User: A glutamate sits on a loop of my target, a DUF2007 domain-containing protein from Chloroflexota, beside a largely helical patch. The binder is an antibody Fv, numbered sequentially along each chain.

Target: MKWEVFATAPDQLTAESWLGLMRNAGIECKLQPGDTVAFLGVSGLPTRIMARSDYVQNALTVLNAYLGNSNAISSDNETTC

Starting binder: VH: DVQLQESGPSLVKPSQTLSLTCSVTGDSISSYSWSWIRKFPGNRLEYMGYVSDDGDTGYNPSLKSRISITRDTSKNQYYLDLNSVTTEDTATYYCANRLGTYWGQGTLVTVSA VL: DIVLTQSPATLSVTPGNSVSLSCRASQSVMPVLHWYQQKSHESPRLLIKYSKVRESGIPSRFRGRGRGTRFRLSINSVETEDFGMYFCQQPSLNSSTFGGGTKLEIK

Folding the sequences together gives this model.
Amino acid sequence: MKWEVFATAPDQLTAESWLGLMRNAGIECKLQPGDTVAFLGVSGLPTRIMARSDYVQNALTVLNAYLGNSNAISSDNETTC
Amino acid sequence: DVQLQESGPSLVKPSQTLSLTCSVTGDSISSYSWSWIRKFPGNRLEYMGYVSDDGDTGYNPSLKSRISITRDTSKNQYYLDLNSVTTEDTATYYCANRLGTYWGQGTLVTVSA
Amino acid sequence: DIVLTQSPATLSVTPGNSVSLSCRASQSVMPVLHWYQQKSHESPRLLIKYSKVRESGIPSRFRGRGRGTRFRLSINSVETEDFGMYFCQQPSLNSSTFGGGTKLEIK
């Protein structure tokens, strides 16, 4: 099973919060190697997040539910089923 | 079509180790993360733990000192070892993928002197 | 650990009527809650994942709702094949828990 990027957070802090979200949802995720920094803080650059191939749709479902609840992201056409 | 089958002893004495095997057919065990779940008399379900498709594990904290979940990709099997069992470990044991979409039939294990 | 409390413990219903089962979490699980059915002598069957997404092959009469700490499973027009146990699950990686179950039985 391969790791696939399924989302890109606007910065490392947001990406790390999404890892926590995924862990609570039972989905193994990690940040793409090379997108992170540790010195005195976290990167402000876009940070890619990966899940195993068979979890990608579940990860998108969880993330979209979170973002829809938090930000009312209503025009997103990712879907269903 | 993915199928799971539990196997192992149906009777274990207290203080011994309960060892079960889940045999997987229809796909490689490297395609999924795999779990053990048990159902006690009285219909209570308990999540015991998982082994991921790359070999990482996560265990229920209440079992952490006694449980080991391992796999053998060459046999397409994964295993449960539960040490130091008591009569309170009497349950039906299920193997399942962690997504919960494939389950074995379950095997009853009785812990009795 | 997150405790899931299901109510009622037993629900008696005449086929054709609709029911709603409750699952309440001791702390927020967002919309991350699964529902399973288990009939006598069978393995659990995943019905609903992530609060409201029906698993493939599950009839549309099963619907999930809720987020945070309060979740419901609705079964519209209960059929005779629907009787059995229903469990909710929060699936967090190393502390997943199940509710105590609701028995759906014929009235």

How does the binder meet this site?

Model: That glutamate, target E28, faces the heavy chain, as do target R52 and Y55. The light chain covers the helical surface around target A25 and A65. All structures and binding effects here are computational estimates, still to be confirmed by experiment. Each trial is compared with the parent, the best design so far.

User: If you tried light-chain M30→F, K52→S and P91→R, what would you anticipate?

Model: A large predicted decline. Light-chain M30 rests on target L21 and Y66, P91 rests on target A25, and K52 has no steady contact. The variant has no reliable pose. Arginine may be too bulky against that alanine, but the mutations are not separated.

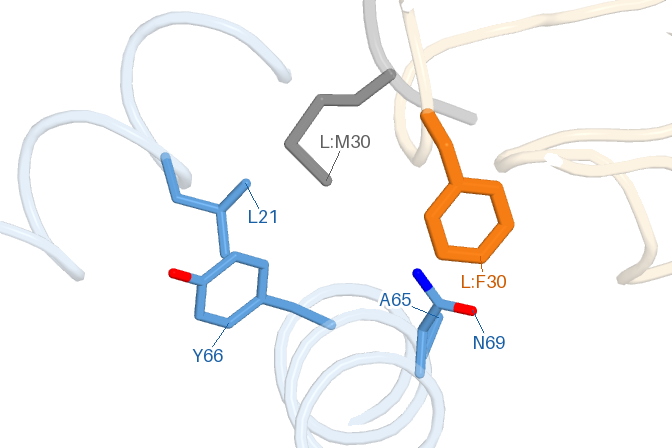
Light-chain M30→F near target L21, A65 and Y66, with the old side chain gray, the new orange and target residues blue. In every panel, a dashed line is a polar contact in that particular model; the text follows the consensus of the predictions, so the two can differ.

User: What would you expect from heavy-chain S31→N and D54→E?

Model: Expect roughly unchanged binding. Position 31 only grazes the target either way. The longer acid at 54 gives up a salt bridge with target R52, but escapes the like charge of target E28 and hydrogen-bonds to target W3. These effects may cancel, and the parent stays.

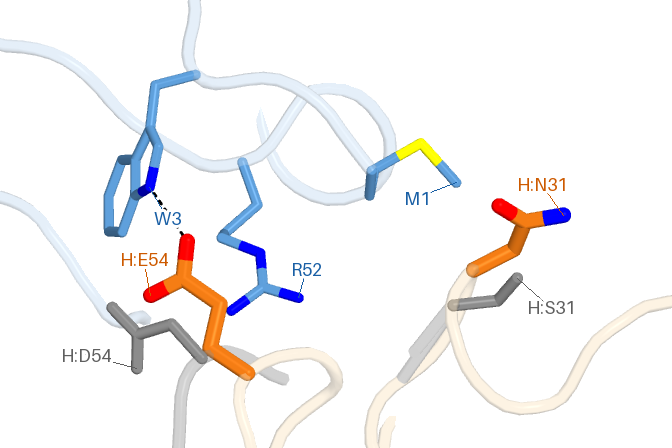
Heavy-chain S31→N and D54→E near target M1, W3 and R52.

User: Gain, loss or no change from heavy-chain S33→K and S52→K?

Model: A large predicted loss. Heavy-chain S33 hydrogen-bonds to target E28, and S52 brushes it. Lysines might seem to suit that acid, yet no dependable pose emerges. They may be too long, or repelled by target R52.

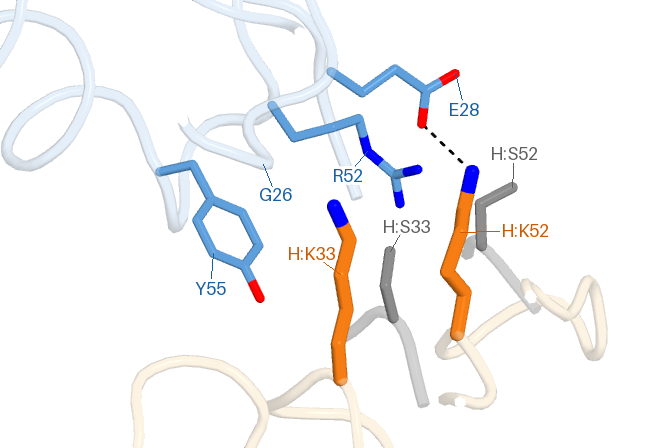
Heavy-chain S33→K and S52→K near target E28, R52 and Y55.

User: With heavy-chain S52→N and light-chain V53→T, would binding suffer?

Model: No, it is predicted to hold steady. The asparagine reaches target E28 with a new hydrogen bond, while the threonine loses valine's faint touch on target T61. Neither is kept.

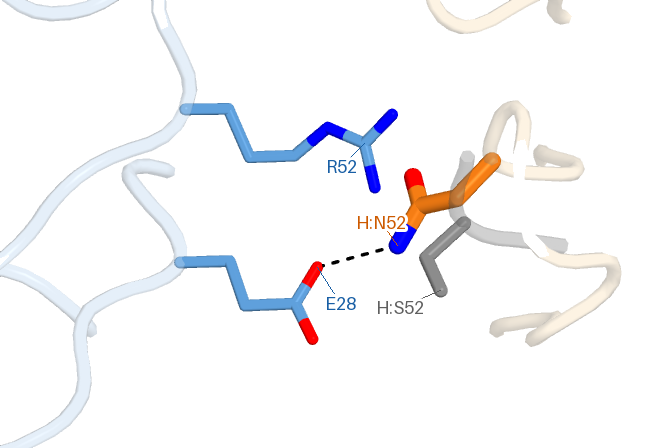
Heavy-chain S52→N near target E28 and R52.

User: What do you anticipate from heavy-chain S33→F with light-chain M30→F and N94→D?

Model: A predicted improvement, and all three enter the parent. Heavy-chain F33 trades a hydrogen bond to target E28 for packing against E28 and Y55, plus a backbone hydrogen bond to Y55, whose bond with heavy-chain R98 disappears. Light-chain F30 keeps contact with target Y66 but leaves L21. Light-chain D94 turns a hydrogen bond with target R23 into a salt bridge. Aromatic packing and charge pairing plausibly help, though no mutation can be credited alone.

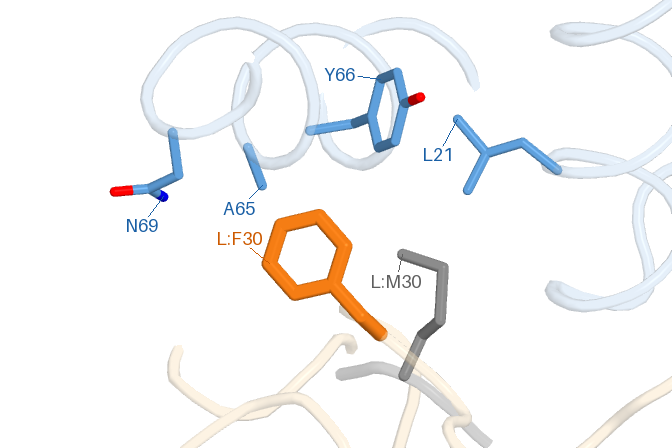
Light-chain M30→F near target L21, A65 and Y66.

User: What would you expect from heavy-chain S31→L and R98→E with light-chain Y50→N?

Model: Expect much weaker binding, with no trustworthy pose. Heavy-chain S31 and R98 barely reach the target in this parent, whereas light-chain Y50 lies across target N58, T61 and V62. Losing that ring could hurt, as could adding an acid near target E28.

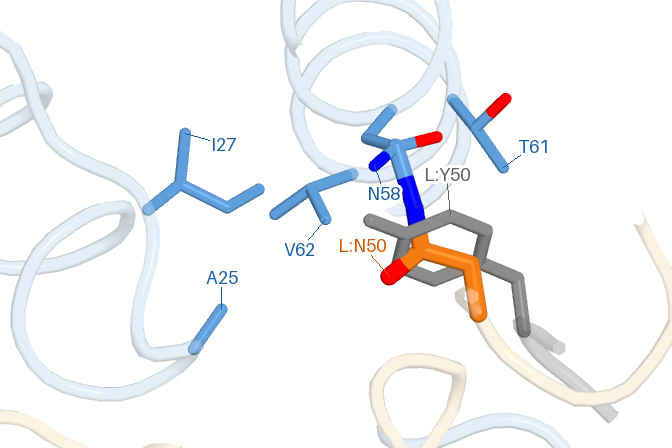
Light-chain Y50→N near target N58, T61 and V62.

User: Gain, loss or no change from heavy-chain D54→E and light-chain P91→N?

Model: A large predicted loss, and the pose becomes uncertain. The parent's heavy-chain D54 pairs with target R52, and light-chain P91 sits against target A25. Since the glutamate was tolerated earlier, suspicion falls on replacing proline, whose compact ring may both fit the alanine and shape the loop.

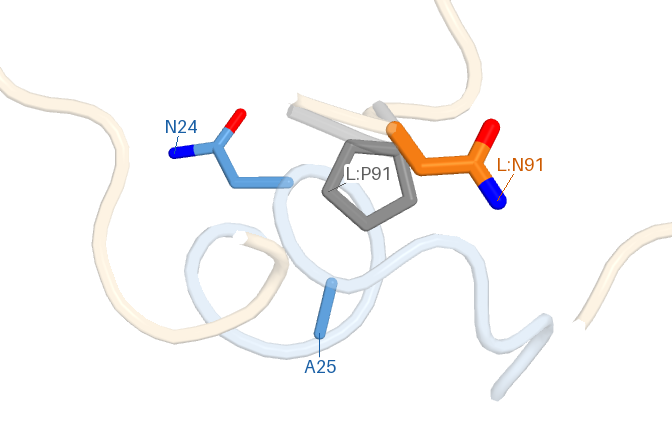
Light-chain P91→N, laid onto the parent's pose, near target N24 and A25.

User: If light-chain Y50→L were made, would binding suffer?

Model: Yes, it is predicted to suffer, and no convincing pose remains. Leucine is hydrophobic, but probably cannot replace tyrosine's broad, flat contact with target N58, T61 and V62.

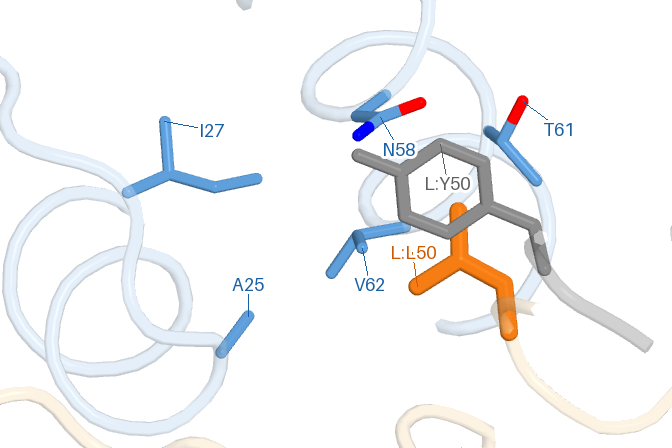
Light-chain Y50→L near target N58, T61 and V62.

User: If you tried light-chain Y50→F, what would you anticipate?

Model: A predicted decline, again without a reliable pose. Phenylalanine keeps the ring and drops only the hydroxyl, which suggests that group matters. The parent shows only packing here, so its contacts do not explain why.

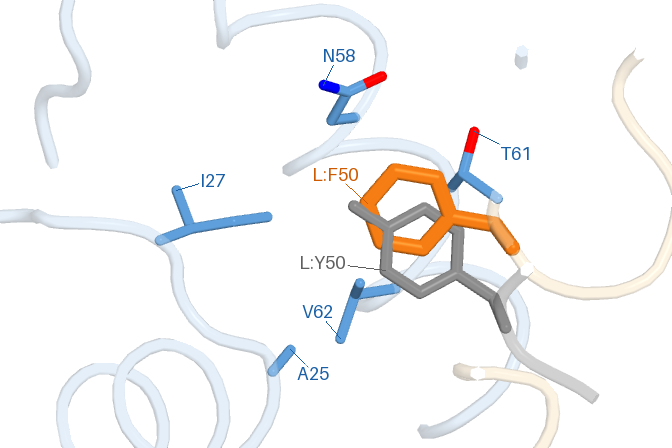
Light-chain Y50→F near target A25, N58 and V62.

User: What would you expect from heavy-chain D54→L and light-chain S92→D?

Model: Expect weaker binding, with the pose unresolved. Leucine cannot keep the salt bridge to target R52. Light-chain S92 nestles against target N24, backbone bonded to backbone, where a charged group may fit poorly. Either could be responsible.

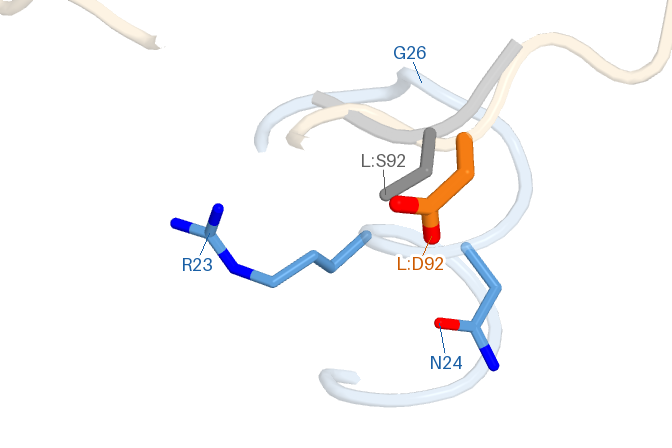
Light-chain S92→D near target R23, N24 and G26.

User: Gain, loss or no change from light-chain Y50→W and L93→A?

Model: A large predicted loss, with no credible pose. Light-chain L93 packs against target R23, G26 and E28 and makes a backbone hydrogen bond with R23. Alanine would strip away most of that packing, while tryptophan may overfill the tyrosine's place.

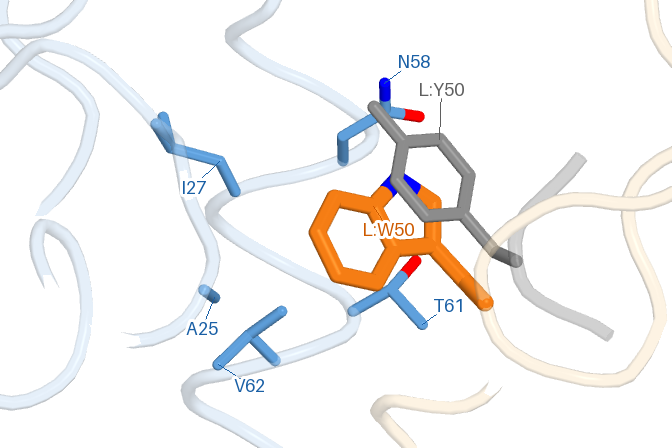
Light-chain Y50→W near target N58, T61 and V62.

User: With heavy-chain S30→T and light-chain S28→E and S92→H, would binding suffer?

Model: Yes, severely, by prediction, and no pose is dependable. The first two positions have little or no target contact. That points tentatively to histidine crowding the close approach of light-chain S92 to target N24.

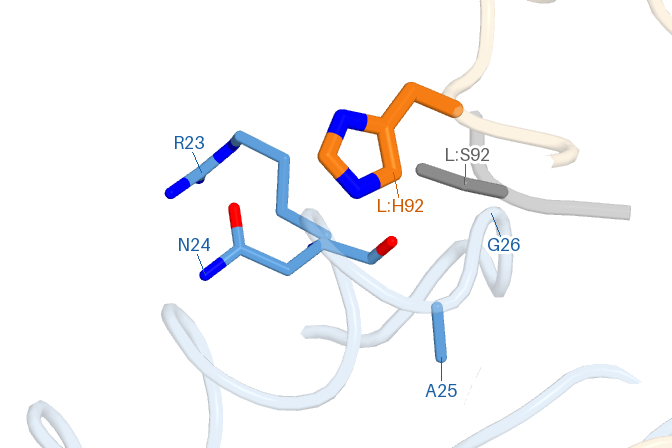
Light-chain S92→H near target R23, N24 and A25.

User: What do you anticipate from light-chain L93→F?

Model: A large predicted decline, leaving the pose in doubt. Leucine fits against target R23, G26 and E28. A rigid ring may not settle there without disturbing the backbone hydrogen bond to R23, so shape seems to matter beyond hydrophobicity.

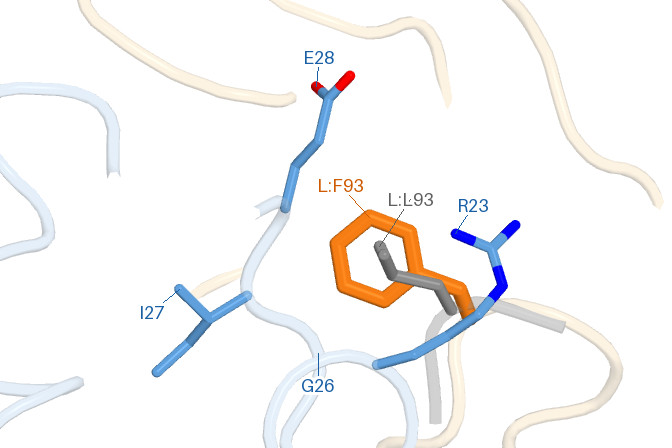
Light-chain L93→F, laid onto the parent's pose, near target R23, G26 and E28.

User: What would you expect from light-chain P31→I?

Model: Expect much stronger binding, and this becomes the parent. Proline touches target V62 and A65, and isoleucine only A65, but the neighbours shift. Light-chain F30 gains target A65, light-chain K49 hydrogen-bonds to target N58, and light-chain Y50 hydrogen-bonds to the backbone of target A25. Meanwhile Y50 loses target T61, and light-chain S92 loses its backbone bond to target N24. Removing proline's constraint may let the light chain seat itself better.

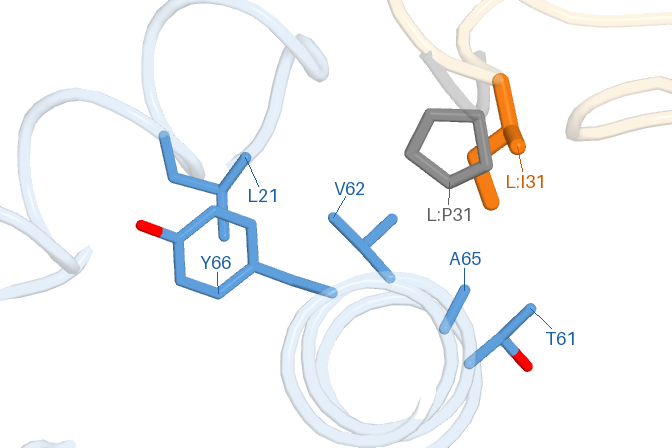
Light-chain P31→I near target V62, A65 and Y66.

User: Gain, loss or no change from heavy-chain F33→V and R98→E?

Model: A predicted loss. Valine only skims target E28, where phenylalanine packed. Glutamate forfeits arginine's packing and hydrogen bond at the backbone of target G26. Heavy-chain D53 and D54 also end up near target E28, so less packing and more repulsion may both contribute.

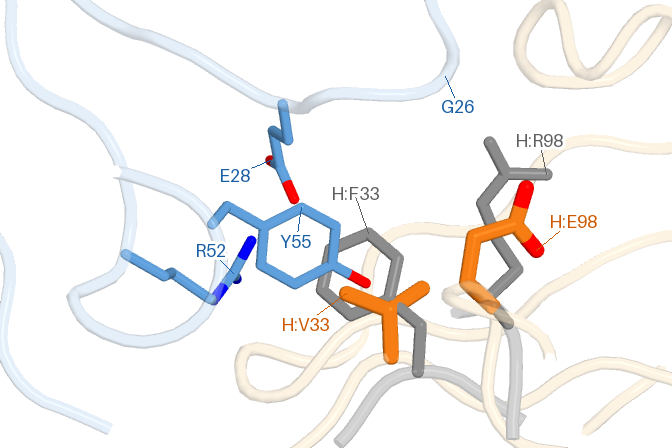
Heavy-chain F33→V and R98→E near target G26, E28, R52 and Y55.

User: With heavy-chain S30→T and S52→N, would binding suffer?

Model: No, it is predicted to improve, and both are carried forward. The threonine just reaches target M1, and the asparagine turns a faint contact with target E28 into a hydrogen bond. That bond brought no net gain earlier, so any benefit may depend on the new parent or the accompanying mutation.

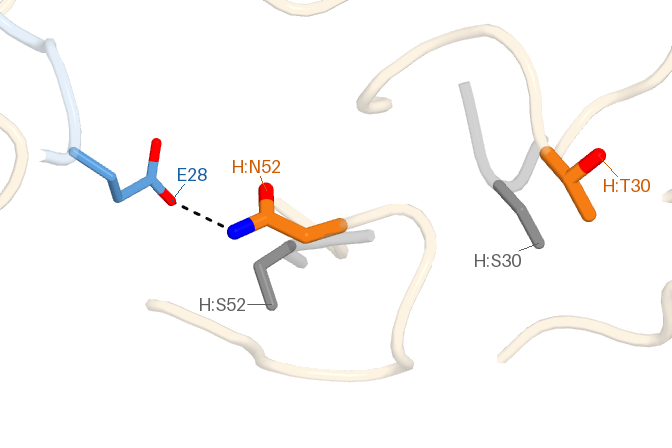
Heavy-chain S30→T and S52→N, with target E28.

User: If you tried heavy-chain G58→Y and L99→N, what would you anticipate?

Model: Essentially no predicted change, so the parent stays. The new tyrosine packs against target E28, while the asparagine keeps leucine's contact with target Y55 and adds hydrogen bonds to target D54. Heavy-chain Y50 also bonds to target E28, though heavy-chain F33 leaves target M1. The added contacts may merely repay the cost of removing water from polar groups.

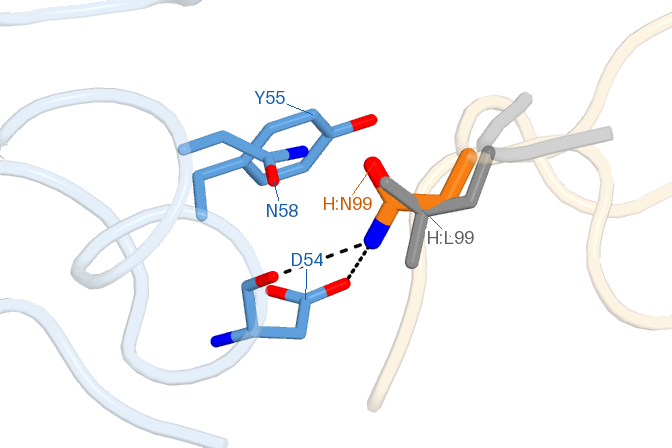
Heavy-chain L99→N near target D54, Y55 and N58.

User: What would you expect from heavy-chain S31→R and Y32→F with light-chain F30→S?

Model: Expect much weaker binding. Heavy-chain R31 gains a salt bridge with target D54, and F32 packs on target Y55. However, serine scarcely reaches the patch of target L21, A65 and Y66 that light-chain F30 covered. Heavy-chain N52 also loses its bond to target E28, and heavy-chain F33 leaves target M1 and R52. These losses probably outweigh the new contacts.

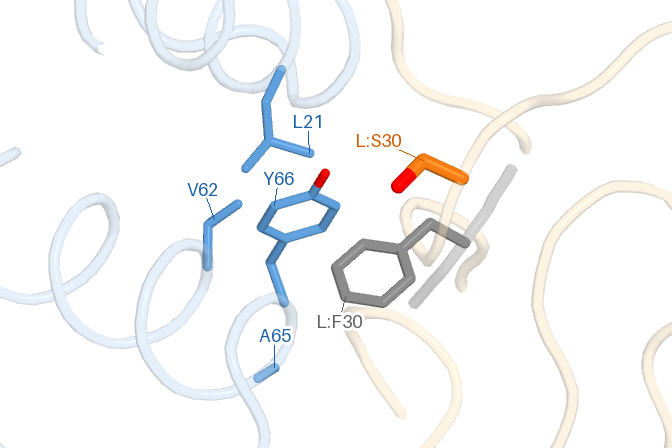
Light-chain F30→S near target L21, A65 and Y66.

User: Which design comes out best, and what does this target want?

Model: The best carries heavy-chain S30→T, S33→F and S52→N with light-chain M30→F, P31→I and N94→D. It has a confidently modelled interface and is predicted to bind far better than the start.

Final binder: VH: DVQLQESGPSLVKPSQTLSLTCSVTGDSITSYFWSWIRKFPGNRLEYMGYVNDDGDTGYNPSLKSRISITRDTSKNQYYLDLNSVTTEDTATYYCANRLGTYWGQGTLVTVSA VL: DIVLTQSPATLSVTPGNSVSLSCRASQSVFIVLHWYQQKSHESPRLLIKYSKVRESGIPSRFRGRGRGTRFRLSINSVETEDFGMYFCQQPSLDSSTFGGGTKLEIK

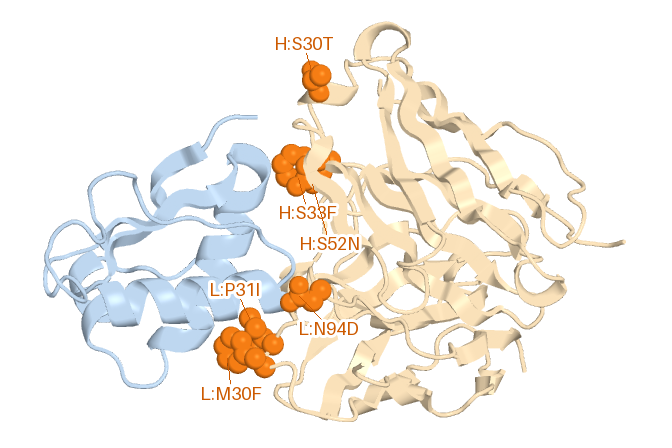
The whole final complex, target pale blue and binder pale orange, with mutated side chains as orange spheres.

On the light chain, the predictions favor hydrophobic F30 and I31 over the patch around target A65, and tyrosine at 50, packing on target N58 and V62 while bonding to the backbone of A25. They also favor proline at 91, a small serine at 92, leucine at 93 and an acid at 94 facing target R23.

On the heavy chain, they favor an aromatic at 33 against target M1, R52 and Y55, with N52 and R98 engaging target E28 and D53 pairing with target R52. Several of these preferences rest on grouped mutations or on contacts alone.

The predictions argue against replacing light-chain Y50, enlarging light-chain 91 to 93, shrinking either phenylalanine, or placing paired lysines or an acid at heavy-chain 98 near target E28. Extra polar contacts seem worthwhile only when the existing packing survives.